# Fitting a minibinder to the surface of RraB

A protein surface that mixes exposed hydrophobic side chains with charged ones poses a problem of balance. A binder must cover the nonpolar patches while leaving each nearby charge with either a partner or access to water. The target here, the ribonuclease E inhibitor RraB from Terriglobus, presented such a surface to a 77-residue minibinder. All structures and binding outcomes below came from computation, not from experiment.

Target sequence: MPTPTNIQSEIIRHRESNNERLKQMVDDQVNMETTRPVFLRFSAHNYDDAVGLSRMLFAKGMRLIQPEPQQDGHHWTVEVATKHNLRELTQEDFTCDLVTLASGVHATYDCWDFLSNDVAEETQEHNKVPEAQ

Starting binder sequence: PPPPLSTKEIAELARAEAREKFKDKEDIVEEFLARRRGGGGSVSFLNDDDDDEKWAIIQDYLDYYYELFLTLLKENQ

Structure prediction before any mutation:
Amino acid sequence: MPTPTNIQSEIIRHRESNNERLKQMVDDQVNMETTRPVFLRFSAHNYDDAVGLSRMLFAKGMRLIQPEPQQDGHHWTVEVATKHNLRELTQEDFTCDLVTLASGVHATYDCWDFLSNDVAEETQEHNKVPEAQ
Amino acid sequence: PPPPLSTKEIAELARAEAREKFKDKEDIVEEFLARRRGGGGSVSFLNDDDDDEKWAIIQDYLDYYYELFLTLLKENQ
């Protein structure tokens, strides 16, 4: 079976991103071995492919953030939550499996993350003003 | 017979019922949904002590929501 050029470039893109993020996490002393909630985001160019992807991810034991894919412009986004340690998440085999799974329905594995709390920092400034000043 | 609901309408019904069922944990669920919008480059975790308990509540919510969505989807056929 021929391997599409998009699969190879997607694996390289994730490898470069993972390497950069691993350096940052080491600098920040993030525990790479702790199993924690992580989020995976995928995009498909039509609704039916996004539904198919959602079903495959659910069958693998992942939890859908929204049961229905979310439209984002001309793409349909599927986001799932699961538990992994960050070492597993950044391994080449894991990345390749997700890229290949997504490619099977003409979708992309966009990125991964773990909980972001940046929104709270800017909002908290407003909430704390009355007491300190 | 009344016209079938769209998949979007079914998802909205499932969401509303799931939020009602989890309203006594609304702060945990809504915070999770708001905070999952990563991309700021900052890494912040739920407190390690709370993480498993909050995760269990979030998993229960997501499971209920998805299973209710699938149930309503089948009934609407």

In the starting model, binder helix 3 ran from Trp55, on target Pro37 and Ala81, to Tyr66, on target Phe58, Leu64 and Pro67. Helix 2 and the following loop lay near target Phe39, Leu115 and Asn117, while helix 1 met target Glu68. Each variant was made from the current lead, the best design up to that point, and compared with it.

## The binder loop and its flanking helices

The first variant combined p.Phe45Ile in the loop with p.Asp51Glu in helix 3. Phe45 had grazed target Asn117, and Asp51 had grazed target Pro37. The pair was computed to be neutral, and the starting design remained the lead. Ile45 found no steady partner, while Glu51 only brushed target Pro37 and Asn117. Such marginal contacts probably contributed little.

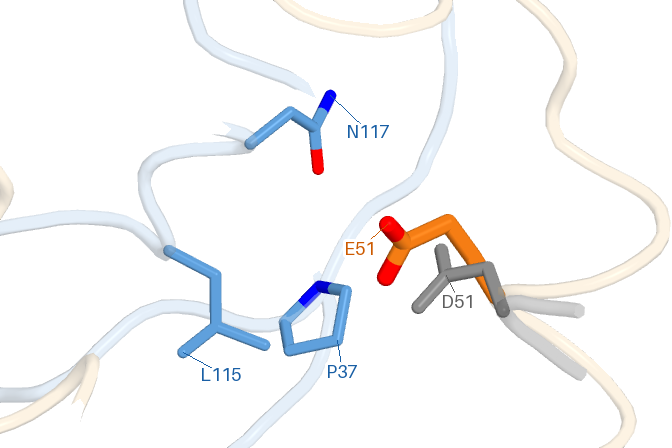
The p.Asp51Glu edit, with the old side chain in gray, the new one in orange, and target Pro37, Leu115 and Asn117 in blue. The close-ups each come from a single predicted structure, whose polar contacts are dashed; the text counts only contacts that most of the models share.

Next, p.Thr7Pro in helix 1 accompanied p.Leu46Ile in the loop. Thr7 had lightly touched target Tyr47 and Glu68, and Leu46 had rested against target Leu115. This variant was expected to enhance affinity and became the current lead. Pro7 kept the same faint contacts, whereas Ile46 had no lasting contact at all. The contacts did not explain the gain, and neither edit could be credited alone.

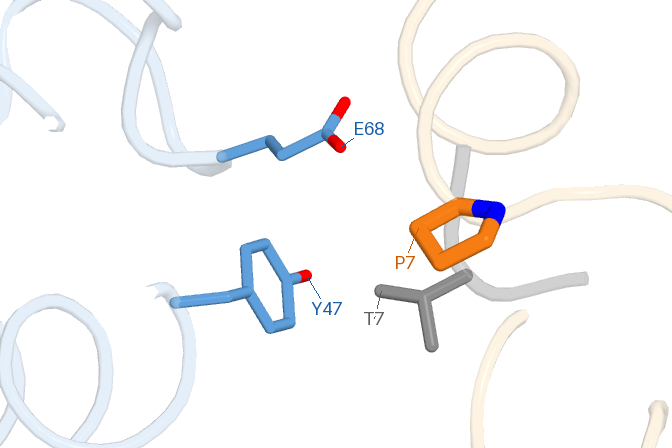
The p.Thr7Pro edit beside target Tyr47 and Glu68.

The edits p.Arg35Ile and p.Gly41Ser changed a helix 2 arginine that now lay against target Leu115 and a loop glycine that skimmed target Ser116. Predicted binding was essentially unchanged, and neither was kept. The binder shifted, with Ile35 still on target Leu115 and Ser41 unengaged. Isoleucine may simply have stood in for the aliphatic stem of arginine.

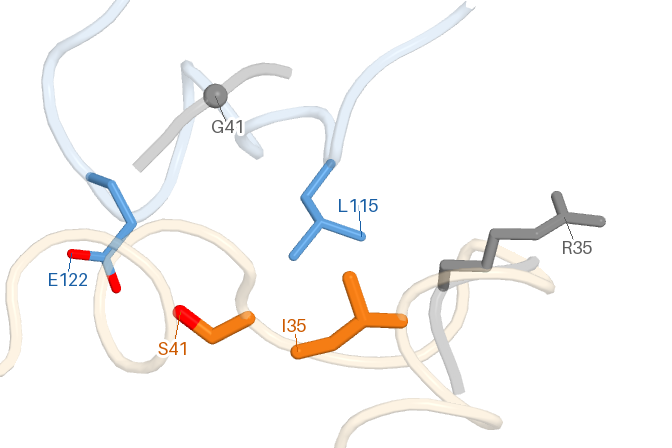
The p.Arg35Ile and p.Gly41Ser edits with target Leu115 and Glu122, the old binder superimposed on the new pose.

## The hydrophobic face of helix 3

The reversion p.Ile46Leu, at a loop position then free of the target, was paired with p.Leu62Trp, where leucine had nestled against target Arg63 and Ile65. The combination was computed to be unfavorable and was discarded. Leu46 met target Pro37 and Leu115, Trp62 additionally reached target Ala81, and binder Arg35 gained a hydrogen bond to the backbone of target Ser116. The binder also moved, so the bulky indole may have added contact at the expense of overall fit.

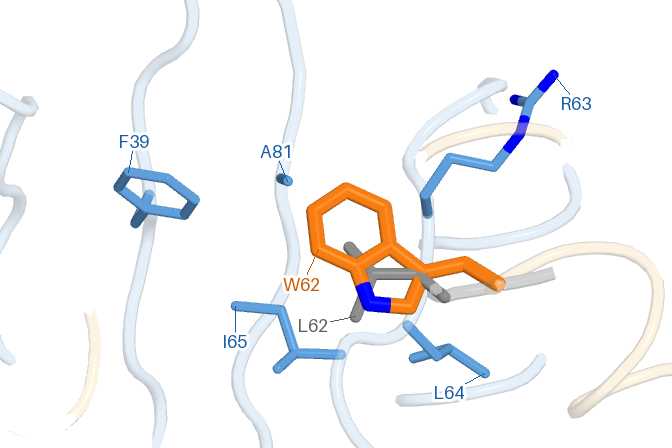
The p.Leu62Trp edit among target Phe39, Arg63, Leu64, Ile65 and Ala81.

Another variant carried p.Ala34Ile and p.Tyr66Phe. Ala34, in helix 2, had no regular target partner, while Tyr66 covered target Phe58, Leu64 and Pro67. By the model, it was far less likely to bind, and the lead stood. Phe66 nevertheless kept those partners and added target Ser54, and binder Pro7, Ala11 and Glu67 settled against target Tyr47, Glu68 and Phe58, respectively. These contacts did not account for the loss, which could have come from either edit or from their combination.

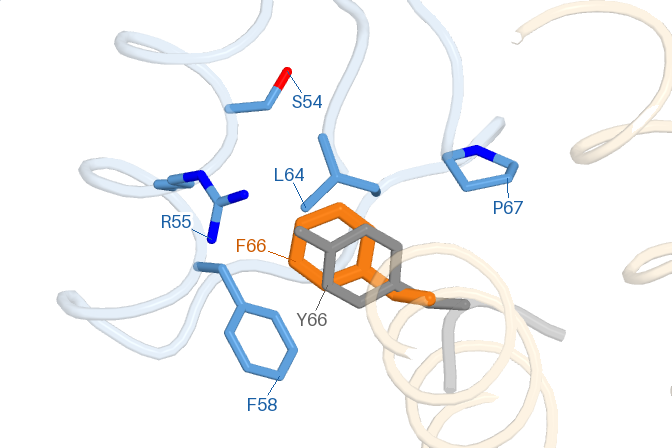
The p.Tyr66Phe edit facing target Ser54, Arg55, Phe58, Leu64 and Pro67.

## The rim around target Leu115

The edit p.Glu31Gln altered a helix 2 residue with no persistent target contact, and p.Phe45Tyr altered a ring that brushed target Leu115 and Asn117. Expected affinity stayed about level, so the lead was retained. In a shifted pose, neither new residue held on to the target. Both edits roughly preserved side-chain size, which may have made them easy to accommodate.

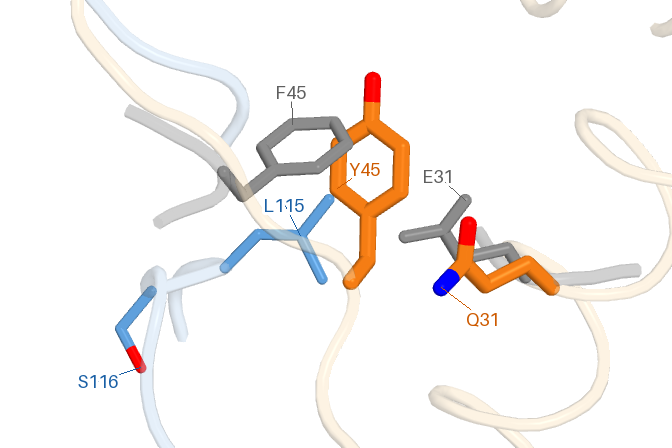
The p.Phe45Tyr and p.Glu31Gln edits with target Leu115 and Ser116, the old binder superimposed on the new pose.

The same two residues, one unengaged and one at the fringe of target Leu115 and Asn117, then received p.Glu31Leu and p.Phe45Ala. This pair was computed to be strongly unfavorable and was dropped. The binder could no longer be placed reliably, so no new contacts could be read. Perhaps the loop needed bulk at position 45, or helix 2 tolerated leucine poorly at position 31.

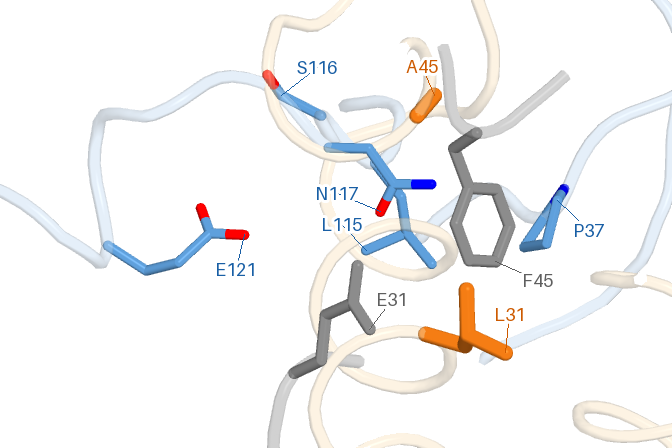
The p.Phe45Ala and p.Glu31Leu edits with target Pro37, Leu115 and Asn117, the variant superimposed on the earlier design's pose.

## The target loop from Arg63 to Glu68

Within helix 3, p.Gln59Glu was combined with p.Tyr65Ala. Gln59 had just reached target Arg63, while Tyr65 had hydrogen-bonded to target Gln66 and leaned on target Pro67. The variant was more likely to bind, by the model, and became the current lead.

Glu59 formed a salt bridge with target Arg63, and Ala65 kept only a trace of contact with target Pro67. As the binder repositioned, its Arg15 met target Pro67, its Arg36 paired with target Asp113, and its Trp55 exchanged target Thr82 for Phe39. The added charge pairing, the room left by the tyrosine, or both may have helped.

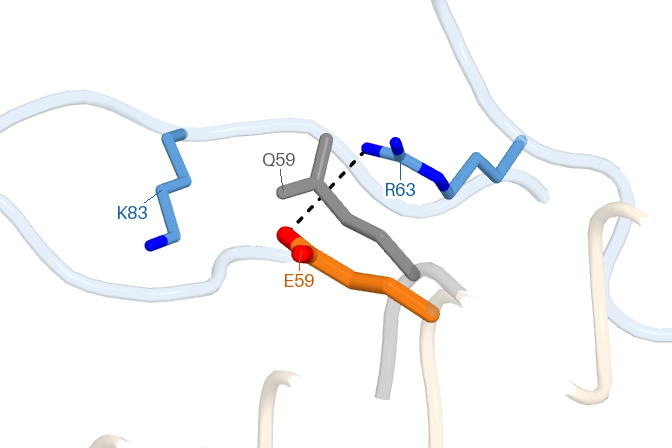
The p.Gln59Glu edit with target Arg63 and Lys83.

The next edits were p.Asn47Tyr, at a loop position without a stable partner, and p.Phe69His, at a helix 3 ring lying on target Pro67 and Glu68. Their computed effect was negligible, and they were not adopted. The pose changed, and Tyr47 lay against the target's Arg36, Pro37 and Leu115. His69 kept the ring's contacts and hydrogen-bonded to target Glu68, but the backbone of binder Lys8 lost its own bond to that residue. Gains and losses plausibly cancelled.

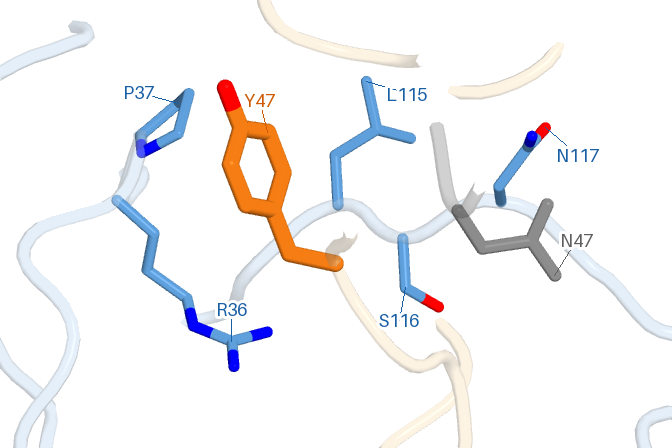
The p.Asn47Tyr edit with target Arg36, Pro37 and Leu115, the old binder superimposed on the new pose.

In helix 1, p.Arg15Lys replaced a residue that hydrogen-bonded to target Gln66 and touched target Pro67. In helix 3, p.Asp63Ala replaced one that was salt-bridged to target Arg63. Together they were computed to be favorable, and both entered the current lead.

Lys15 preserved the arginine's contacts, and Ala63 fitted against target Phe58 and Arg63. Binder Arg35, Tyr66 and Glu67 gained packing with target Leu115, Ser54 and Phe58, respectively. The salt bridge at binder position 63 disappeared, as did those from Glu59 to target Arg63 and from binder Arg36 to target Asp113. Ion pairs must repay the cost of shedding water, so closer packing around target Phe58 may have been worth more.

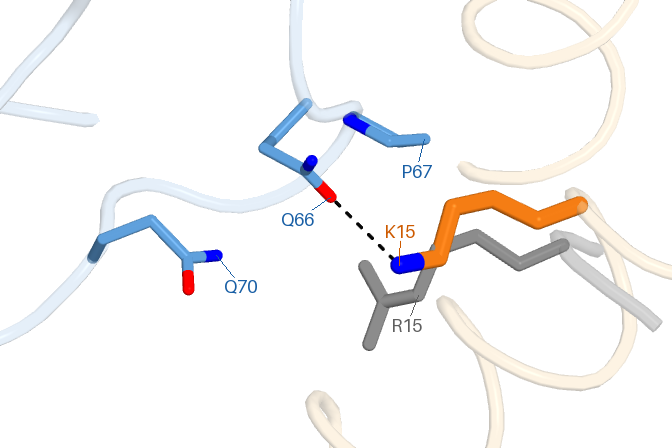
The p.Arg15Lys edit beside target Gln66, Pro67 and Gln70.

## The glycine-rich loop and the patch at target Phe58

The loop edits p.Gly41Ser and p.Val43Ser replaced a glycine now clear of the target and a valine that grazed target Ser116. The variant was about as likely to bind as the lead, by the model, and was set aside. In a shifted pose, both serines skimmed target Asp118, Ser41 also brushed target Asn117, and binder Arg35 left target Leu115. The hydroxyls apparently found no firm partner.

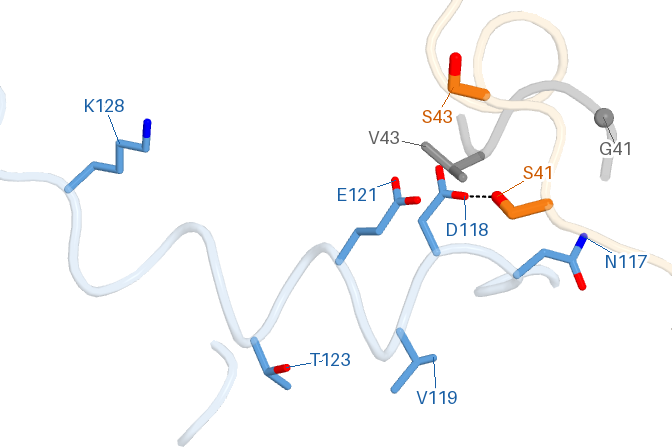
The p.Val43Ser and p.Gly41Ser edits with target Asn117, Asp118 and Val119.

The edit p.Gly41Ser then recurred with p.Tyr66Phe. Gly41 had no steady partner, whereas Tyr66 lay across target Ser54, Phe58, Leu64 and Pro67. The computed result was neutral, leaving the lead in place. Ser41 stayed free, and Phe66 added target Arg55. The binder shifted, bringing Pro7, Ala11 and Leu70 onto target Tyr47, Glu68 and Arg55, respectively, and taking Arg35 off target Leu115. The tyrosine hydroxyl seemed dispensable, which cast suspicion on p.Ala34Ile in the earlier loss, although the lead had since changed.

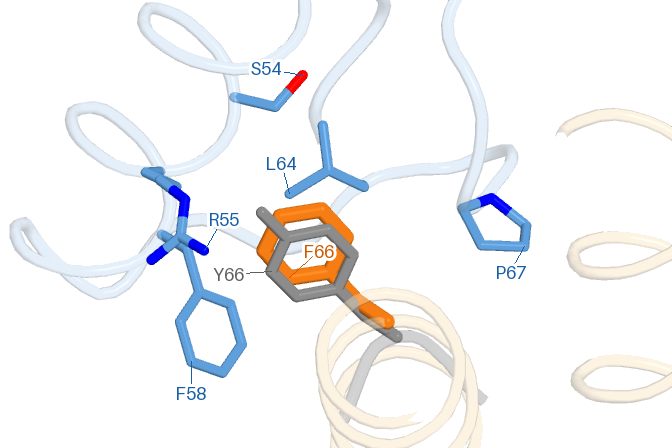
The p.Tyr66Phe edit among target Ser54, Arg55, Phe58, Leu64 and Pro67.

On that same patch, p.Tyr66Phe was joined by p.Glu67Leu, whose original glutamate rested on target Phe58. Affinity was expected to remain much the same, and the edits were not retained. Phe66 again added target Arg55, and Leu67 kept target Phe58. Binder Pro7, Ala11 and Phe32 picked up target Tyr47, Glu68 and Ile65, respectively. The methylenes of glutamate may already have supplied the useful contact at position 67.

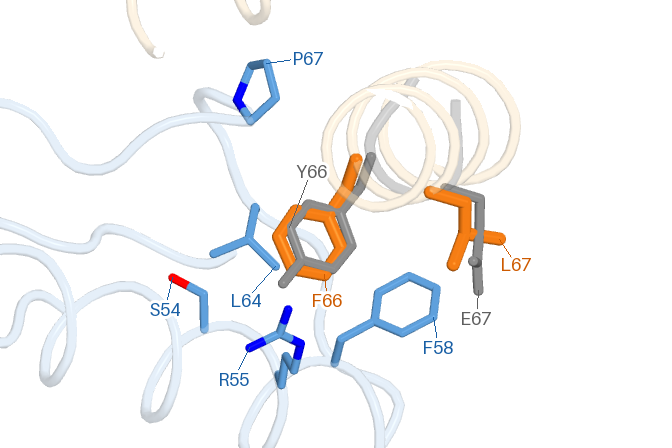
The p.Tyr66Phe and p.Glu67Leu edits with target Ser54, Arg55, Phe58, Leu64 and Pro67.

Back in the loop, p.Gly40Ile was paired with p.Val43Ser. Gly40 had made no lasting contact, and Val43 only a faint one with target Ser116. The model indicated no appreciable change, and the lead was kept. Ile40 reached target Phe39 and Asp113, while Ser43 was unengaged. The new packing may have been offset by the loss of glycine's backbone freedom.

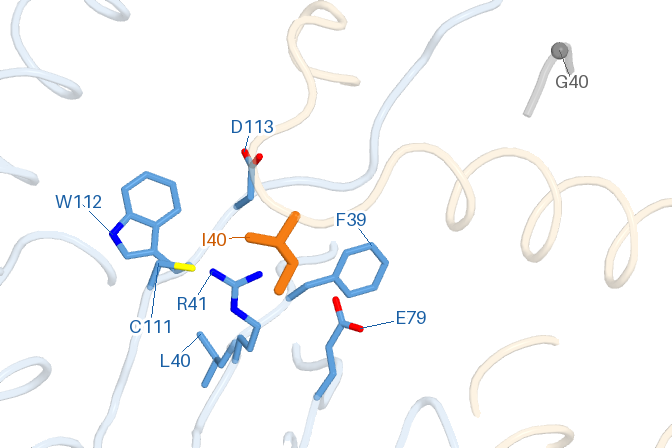
The p.Gly40Ile edit with target Phe39, Arg41, Glu79 and Asp113, the old binder superimposed on the new pose.

## The surfaces at target Pro67 and Leu115

The edits p.Lys15Tyr and p.Tyr66Val both changed neighbors of target Pro67. Lys15 had also hydrogen-bonded to target Gln66, and Tyr66 had covered target Ser54, Phe58 and Leu64. The variant was expected to reduce affinity sharply and was rejected. It yielded no dependable model of the complex. A short, branched valine probably could not span the patch as a ring did, though Tyr15 might also have been responsible.

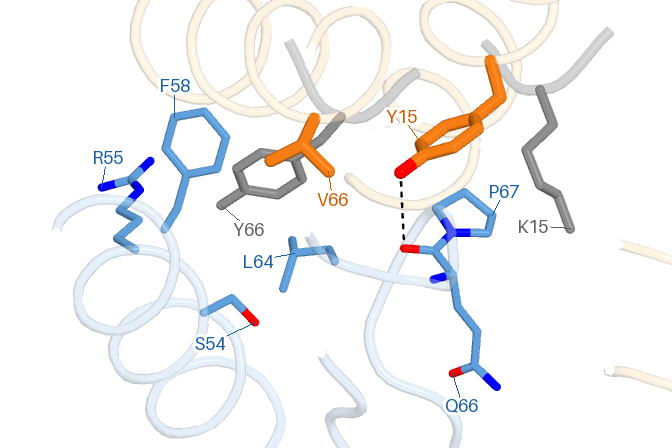
The p.Tyr66Val and p.Lys15Tyr edits with target Phe58, Leu64, Gln66 and Pro67.

Then p.Phe45Ser accompanied the reversion p.Ala63Asp. In the current lead, Phe45 sat against target Leu115, and Ala63 against target Phe58 and Arg63. By the model, this variant was less likely to bind, so it was not carried forward. Ser45 merely brushed target Ser116. Asp63 recovered its salt bridge with target Arg63 but lost target Phe58, while binder Pro7 gained target Tyr47. Lost nonpolar contact at either edited position was a plausible cause.

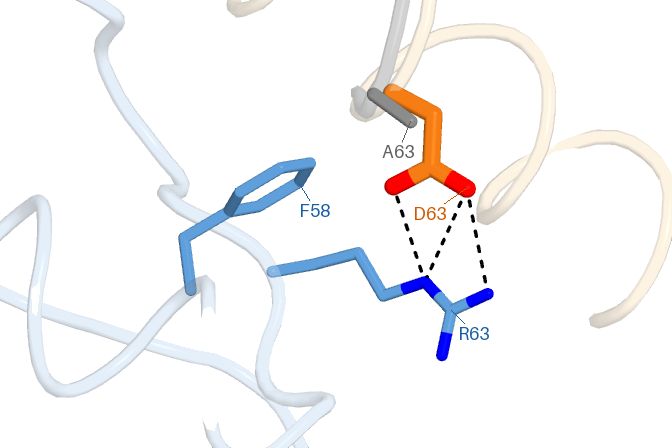
The p.Ala63Asp edit beside target Phe58 and Arg63.

The pair p.Phe45Tyr and p.Leu70His changed the ring on target Leu115 and a helix 3 leucine that grazed target Arg55. It was computed to be roughly neutral and did not replace the lead. Tyr45 lightly touched target Met25, Phe114, Leu115 and Asn117, and His70 skimmed target Arg55 and Pro67.

In the altered pose, binder Arg35 hydrogen-bonded to target Asn117, and binder Arg36 gave up target Phe39 and Glu79 for Ala120. Binder Tyr66 left target Pro67, and binder Arg37 approached the like charge of target Arg41. The contacts did not make clear why so much rearrangement mattered so little.

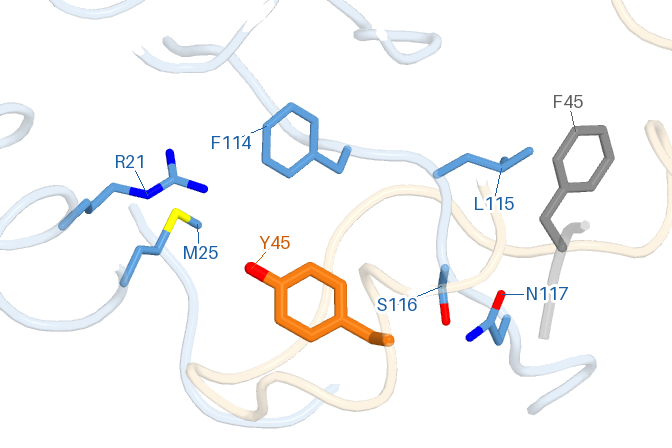
The p.Phe45Tyr edit with target Met25, Phe114, Leu115 and Asn117, the old binder superimposed on the new pose.

## The interface as a whole

The best design carried p.Thr7Pro, p.Arg15Lys, p.Leu46Ile, p.Gln59Glu, p.Asp63Ala and p.Tyr65Ala. By the model, it was far more likely to bind than the starting design, and its interface was predicted with confidence.

Final binder sequence: PPPPLSPKEIAELAKAEAREKFKDKEDIVEEFLARRRGGGGSVSFINDDDDDEKWAIIEDYLAYAYELFLTLLKENQ

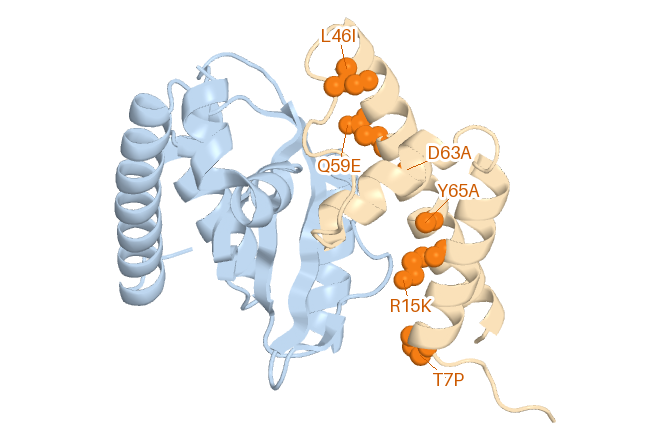
The final complex, with the target in pale blue, the binder in pale orange, and side chains that differ from the start as orange spheres.

The predictions favored a largely nonpolar face on helix 3. Binder Trp55 covered target Pro37, Ala81 and Lys83, Leu62 met target Arg63 and Ile65, and a small Ala63 sat beside target Phe58. An aromatic ring at position 66 spanned target Phe58, Leu64 and Pro67, with another at position 69 on target Pro67 and Glu68. Binder Phe32, Arg35 and a bulky residue at position 45 surrounded target Leu115.

Polar groups completed the modelled site. Binder Lys15 hydrogen-bonded to target Gln66, Glu59 lay against target Arg63, and binder Arg36 and Asp52 paired with target Glu79 and Lys83, respectively. Binder positions 32, 36, 52 and 55 were never edited, so their roles rested on the modelled structure alone.

Because edits came in pairs, the cautions remained inferences. The predictions favored avoiding small side chains at binder positions 45 and 66, tryptophan at 62 and aspartate at 63, and they left Tyr15, Leu31 and Ile34 under suspicion. They gave little reward for extra loop contacts or for salt bridges as such, and favored side chains sized to fit the target's exposed hydrophobic patches.